# Shaping a minibinder for Metarhizium Arp2

The binder covered a two-part surface on Arp2, a hydroxynaphthalene reductase-like protein from Metarhizium: a largely hydrophobic helical face and the exposed edge of a neighboring β-strand. The starting design, a 68-residue minibinder, laid its second helix against that face and paired its third strand with the edge. All the structures and binding effects described here were computed, not measured.

Target sequence: MATNTVYVITGGNRGIGLGLVKSLLARPSTTVIASVRNREAAASLEAEDVSLGAGSQLHVAILDFSLAMPPAEMLEAIEAATAVDHIDVLINNAGSCPPMSIATQTSAEDMRAAFKTNTIAPLMVFQALWPLLQRAKTGASKVIMVTSTQGGAQGG

Starting binder: DEVERSFRELERRLSDGSAGDDVPIDSDDLDDDDVHRAILILLMFAREPVRVRLRLRDGRRFEIDIVV

This is the structural model for those sequences.
Amino acid sequence: MATNTVYVITGGNRGIGLGLVKSLLARPSTTVIASVRNREAAASLEAEDVSLGAGSQLHVAILDFSLAMPPAEMLEAIEAATAVDHIDVLINNAGSCPPMSIATQTSAEDMRAAFKTNTIAPLMVFQALWPLLQRAKTGASKVIMVTSTQGGAQGG
Amino acid sequence: DEVERSFRELERRLSDGSAGDDVPIDSDDLDDDDVHRAILILLMFAREPVRVRLRLRDGRRFEIDIVV
């Protein structure tokens, strides 16, 4: 088996995303493409002390999840970070928070902005990466959505 | 029609907490747009960890997981 399992993780430079990046890279034969918003975040991630499993690789892509970034530019950013020909697992971690308490606070405009950030951006990432997800080597593609605002989670 | 019924049922079960933790979509006529639709429904209505499994009409499979 010569082919690495390929993960794309959005928001990989802190929090849950960084933990996932480190955990996956410790496995053998695993490629992780982590997205970050800007060069400062990229430098921070590249400076992290990460134990790499045999044959595993980290690549960092700069993706701005504003709704102005077209899917073709997102795909180009991933391809510029590394020459992968497939993605097995997409982990949507950045901006994946459902707007569970917005109704008590806000104008319709604020609610639309929260919806765009928390729902539309993960869909746009999926659309951009669809050509690579269709070519998964495992015979099934996985899309994982990480949420950070489950009602009971913070009360723990 | 069958696809639409399946997604309405998924939404209802997610909203009232009766979906369980692993939900196959009961239809064999799904296409790429239906994967996008499943992602949207999960983002809007899932309140607990859940996996939704889809089989597209071209035979490919997708699994969509909500995790904490």

Each mutant was made from the best design so far, the incumbent, and compared with it.

1. The first mutant changed the binder's E to S at position 48 and R to V at position 61. E48 sat in a loop without lasting target contact, while R61, on the third strand, touched target A140 and paired backbones with S141. The predicted binding call was no change, so the starting design stayed. V61 lost A140 but kept the backbone bond, which may have been what mattered there.

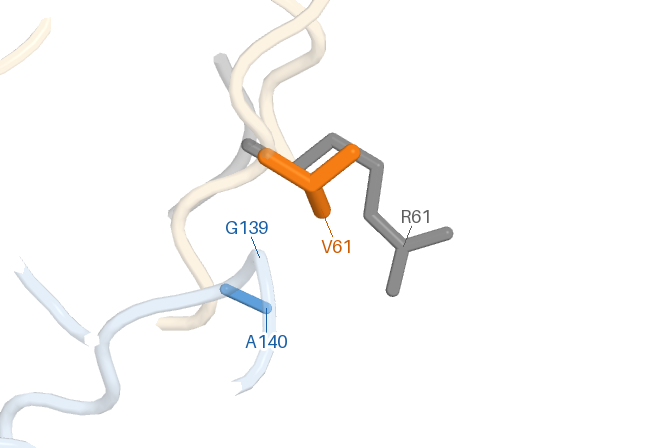
R to V at position 61 near target G139 and A140, with the old side chain gray, the new one orange and target residues blue. Only one of the repeated predictions is pictured each time, with dashes for its possible hydrogen bonds; a bond that most other predictions lack is treated as absent in the text.

2. R to K at position 60 replaced a third-strand arginine that rested on target Q134. With lysine in place, predicted binding stayed level, and the incumbent remained. The binder shifted and K60 only grazed Q134, suggesting that close packing there counted for little.

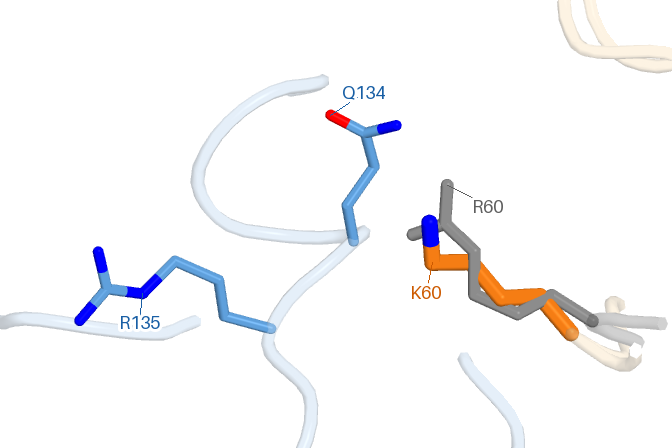
R to K at position 60, beside target Q134 and R135.

3. This mutant combined L to F at position 43 with I to Y at position 64. On the helix, L43 nestled against target T119, P122 and M145; on the strand, I64 brushed target V143. The pair made for a worse predicted binder and was dropped. No reliable pose emerged, so crowding by the larger rings is only a guess.

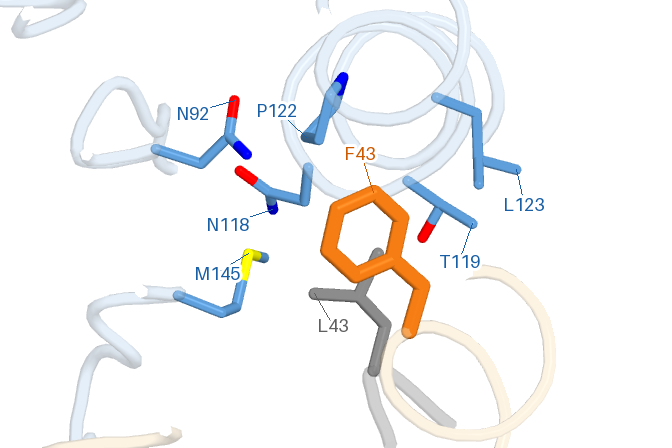
L to F at position 43, among target T119, P122, L123 and M145.

4. D to T at position 65 altered a strand residue that touched target I144 and formed backbone hydrogen bonds with V143 and M145. Introducing threonine brought a predicted improvement in binding, and a new incumbent. T65 kept the backbone bonds but lost the I144 contact, while binder E63 picked up target A140. Threonine favors β-strands much more than aspartate does, so it may have steadied the pairing.

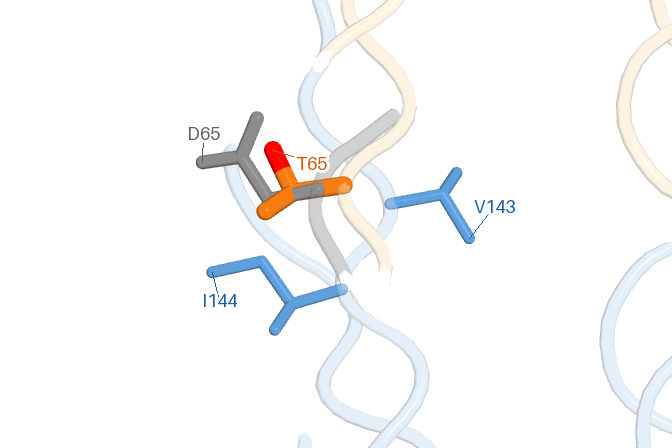
D to T at position 65, opposite target V143 and I144.

5. L to F at position 40 enlarged a helix residue lying against target L123. With phenylalanine swapped in, the mutant was predicted to bind much like the incumbent and was not kept. F40 met the same leucine, and its extra bulk apparently added little.

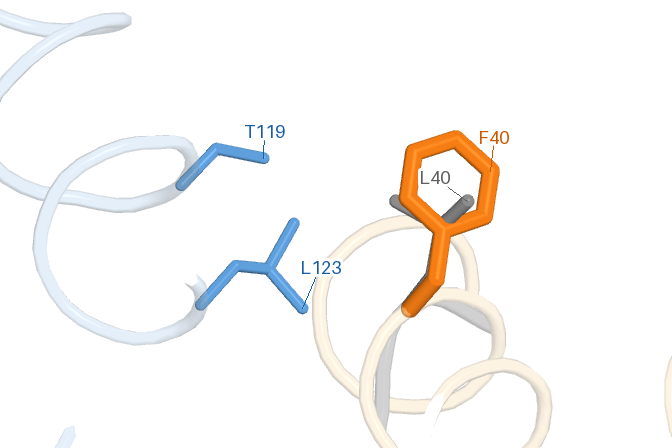
L to F at position 40, near target T119 and L123.

6. L to F at position 40 returned, now with V to Q at position 68. L40 leaned on target L123, and the terminal V68 skimmed target T147 and T149. The computed binding call was a gain, and both replacements were kept. F40 still met L123, Q68 only brushed T147, and binder V67 gained packing against target I144 and V146. Since F40 alone had been neutral, Q68 or the combination probably helped, perhaps by seating the strand's end better.

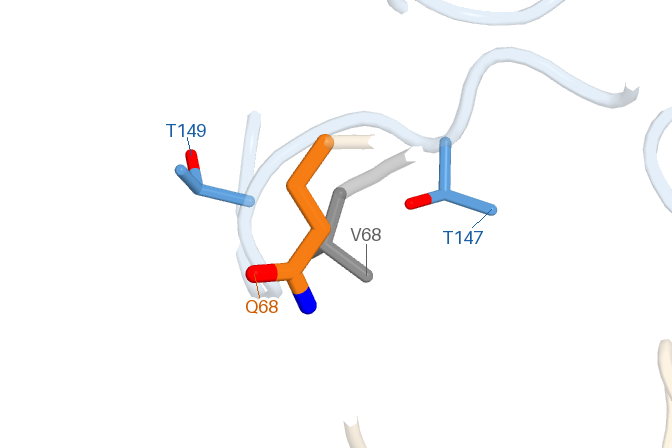
V to Q at position 68, near target T147 and T149.

7. Next came D to S at position 1 and H to E at position 36. D1 had no regular target partner, while H36, on the helix, touched target F126. With both in place, predicted binding rose, and this mutant became the incumbent. S1 stayed unengaged; E36 kept F126 and added packing and a hydrogen bond with target Q127. The pose shifted, separating binder V35 from target W130 and binder L43 from target L123. The new bond is a plausible cause, though neither replacement was tested alone.

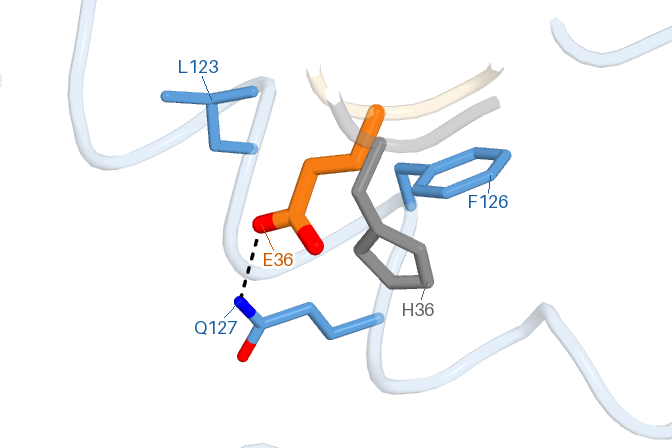
H to E at position 36, with target L123, F126 and Q127.

8. E to Q at position 36 was paired with L to F at position 43. E36 touched target F126 and hydrogen-bonded to Q127, and L43 lay against target T119 and M145. Together they made for a far worse predicted binder, and the incumbent held. In a shifted pose, Q36 kept its hydrogen bond but packed only against F126, while F43 retained leucine's partners. These contacts hardly explain so large a loss, although the ring may have fitted poorly.

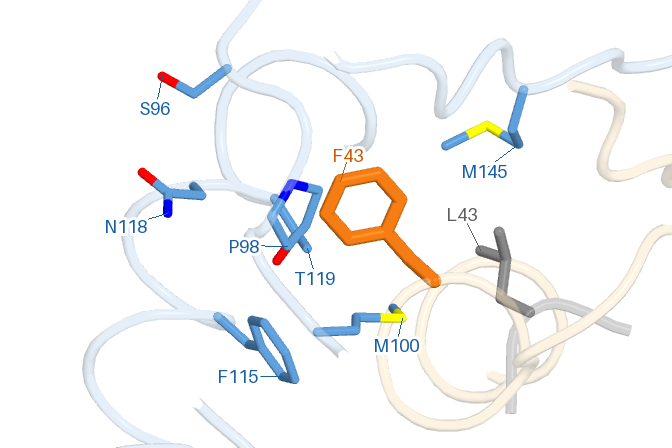
L to F at position 43, with target F115, N118, T119 and M145.

9. E to Q at position 36 was tried again, with T to D at position 65. E36 engaged target F126 and Q127, and T65 paired with target V143 and M145. Introducing the two brought a predicted decline in binding, so neither was kept. Those contacts survived a shift in pose, with Q36 adding target L123 and D65 adding I144. Target K142 gained a salt bridge with binder E63, but also a like-charged neighbor in binder R51. Undoing the helpful threonine probably contributed; glutamine's share is unknown.

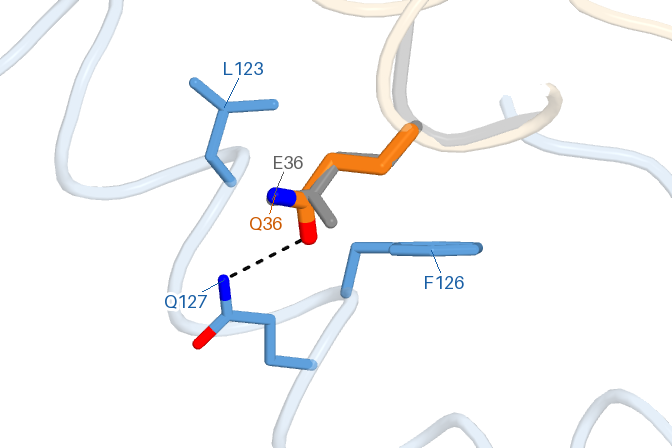
E to Q at position 36, facing target L123, F126 and Q127.

10. This mutant carried V to L at position 35 and Q to R at position 68. V35, on the helix, contacted target F126, and Q68 grazed target T147. After the swap, the binder ended up far weaker in the prediction and was set aside. The pose shifted, L35 reached target W130 as well, R68 still grazed T147, and binder R60 bonded to the backbone of target Q134. The added contacts leave the loss unexplained.

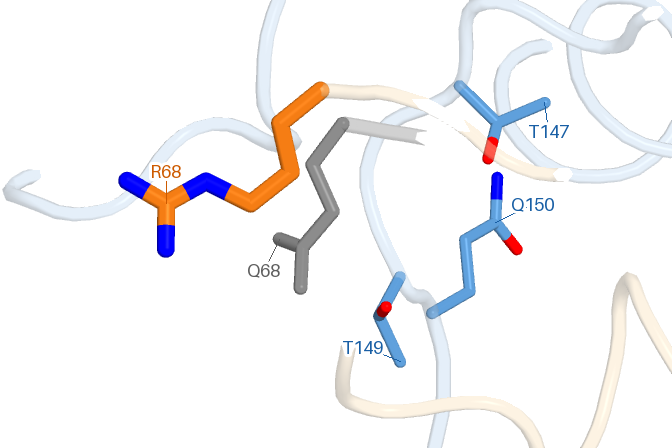
Q to R at position 68, near target T147, T149 and Q150.

11. M to T at position 44 accompanied Q to Y at position 68. Both old residues made only glancing contact, the helix's M44 with target F115 and T119, and Q68 with target T147. The predicted binding call was no change, leaving the incumbent in place. T44 had no lasting contact, and Y68 lay against target K142. Both positions may be peripheral, or their effects may have cancelled.

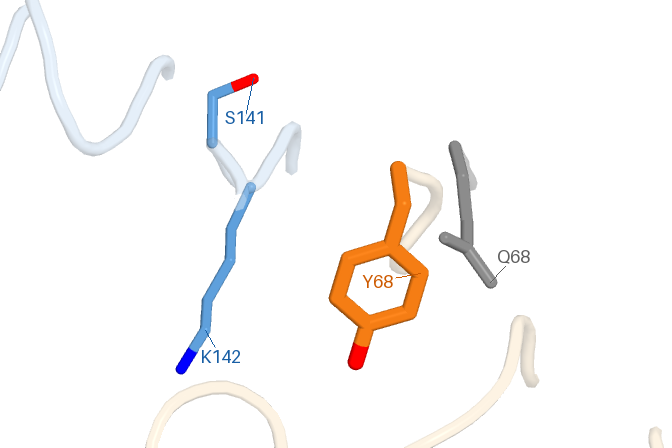
Q to Y at position 68 near target S141 and K142, with the old binder laid onto the new pose.

12. D to Q at position 32 lengthened a helix residue that, in the incumbent, simply rested on target W130. With glutamine in place, predicted binding rose, and the replacement was carried forward. Q32 both touched and hydrogen-bonded to W130. As the pose shifted, binder L56 met W130, binder F62 met target F126, and binder R60 bonded to the backbone of target Q134. The longer, neutral side chain probably let the binder settle around these aromatic rings.

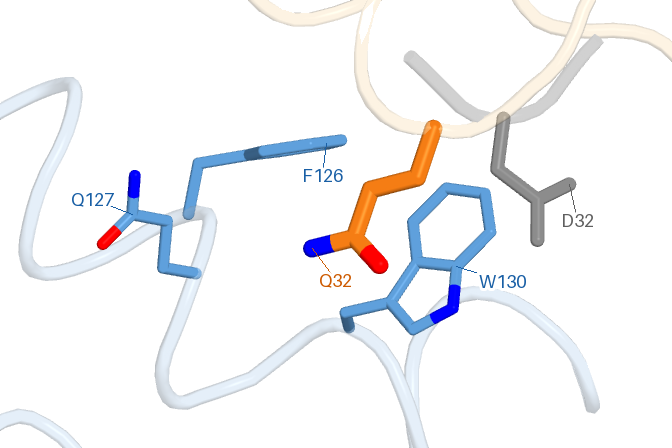
D to Q at position 32, with target F126, Q127 and W130.

13. A to R at position 46 put a long, charged side chain on a loop where alanine had lightly brushed target Q150. Against the target, it made for a worse predicted binder and was dropped. R46 bonded to the backbone of target N118 and touched T147, but binder V67 lost target I144. Accommodating arginine may have disturbed the strand's packing.

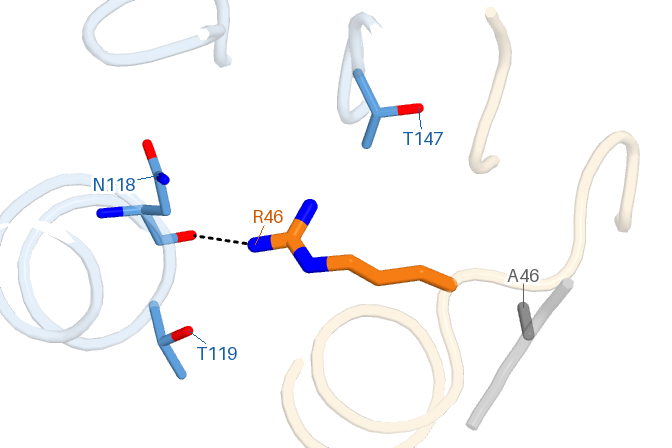
A to R at position 46, near target N118, T119 and T147.

14. F to N at position 40 came with L to I at position 56. F40 covered target T119 and L123, while L56, on the second strand, touched target W130. Introducing both brought a steep predicted decline, and the incumbent stayed. The binder adopted a different pose, with N40 skimming target T147 and I56 against target A153. A polar residue on the hydrophobic face, altered branching beside W130, or both could have been responsible.

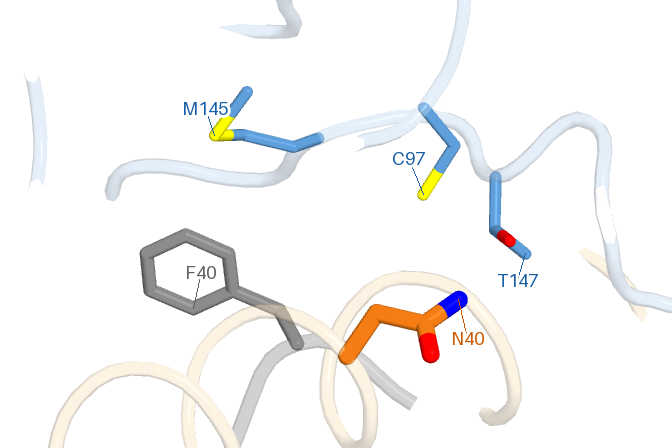
F to N at position 40 near target C97, M145 and T147, with the old binder laid onto the new pose.

15. F to I at position 40 removed the ring that lay over target T119 and L123. With isoleucine swapped in, the mutant was expected to bind about as well as the incumbent, which stayed. I40 kept only L123. Leucine, phenylalanine and isoleucine all reached that residue, suggesting that hydrophobic cover mattered more than exact shape.

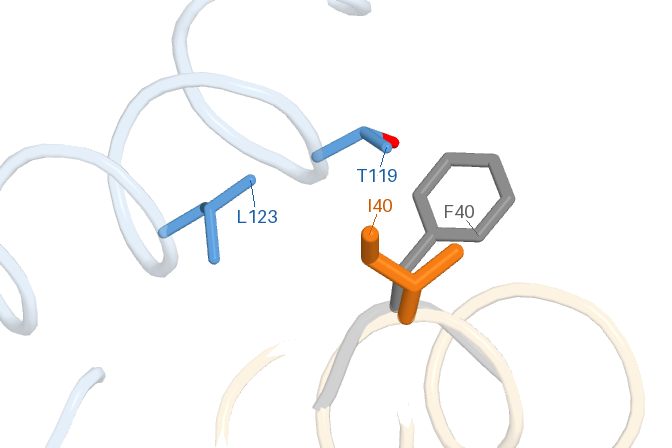
F to I at position 40, beside target T119 and L123.

16. L to I at position 56 was combined with R to E at position 60. L56 contacted target W130, and R60 bonded to the backbone of target Q134. The predicted binding call was a large loss, and neither was kept. In a different pose, I56 had no stable partner, while E60 bonded to target S148 and touched Q150. Both mutants containing I56 fared badly, casting suspicion on it, but the charge reversal could also have contributed.

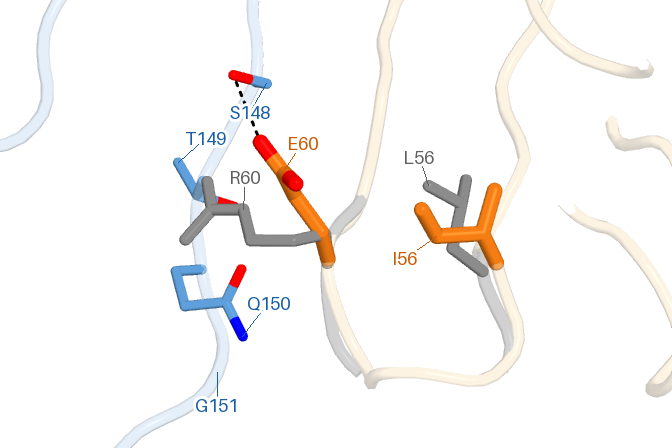
R to E at position 60 and L to I at position 56, with target S148 to G151 and the old binder laid onto the new pose.

17. E to K at position 63 reversed the charge of a strand residue that touched target A140 and K142 and paired backbones with S141 and V143. With lysine in place, predicted binding fell, and the incumbent held. The binder docked differently, with the K63 backbone bonded to target T147. Repulsion from target K142 may have disfavored the original pairing.

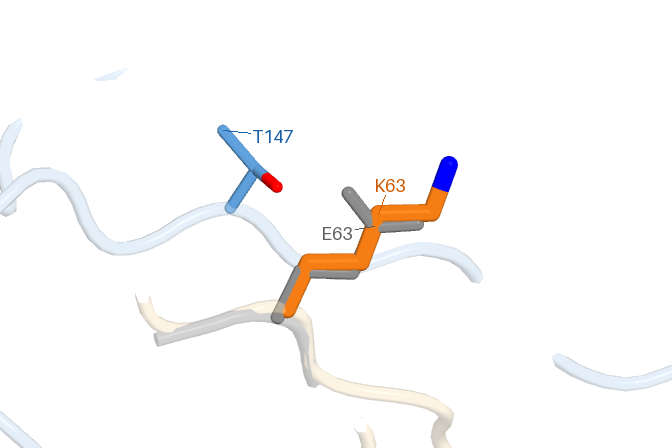
E to K at position 63 near target T147, with the old binder laid onto the new pose.

The best design overall was mutant 12, carrying S1, Q32, E36, F40, T65 and Q68. It was predicted to bind far better than the start, with a confidently modelled interface.

Final binder: SEVERSFRELERRLSDGSAGDDVPIDSDDLDQDDVERAIFILLMFAREPVRVRLRLRDGRRFEITIVQ

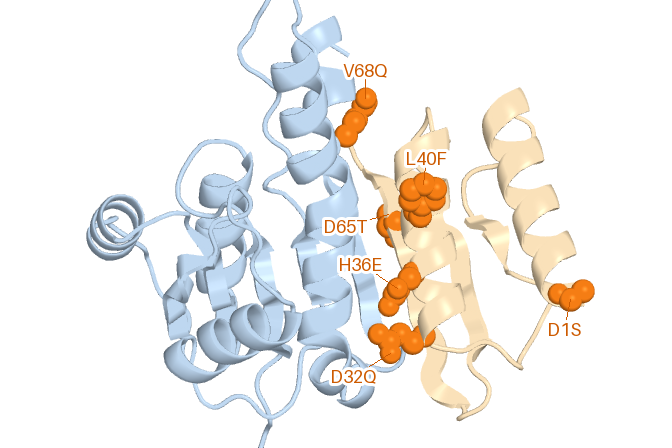
The final complex, with the target pale blue, the binder pale orange and side chains that differ from the start as orange spheres.

Against this target, the predictions favor a binder strand whose positions 61, 63, 65 and 67 pair with the target backbone from S141 to T147. They prefer strand-forming threonine to aspartate at 65, and glutamate to lysine at 63, beside target K142. On the binder's helix, they favor a hydrophobic face of V35, I39 and L43 over target T119, L123, F126 and M145, with some freedom among sizeable hydrophobic residues at 40. At the rim, they favor binder Q32 and E36, which hydrogen-bonded to target W130 and Q127, with binder L56 and F62 also against W130.

The predictions argue against arginine at binder position 46. Less certainly, because these came only in pairs, they also disfavor aromatic rings at 43 and 64, leucine at 35, glutamine at 36, asparagine at 40, isoleucine at 56, glutamate at 60 and arginine at 68. Above all, they favor keeping the strand paired and the hydrophobic face covered over simply adding contacts.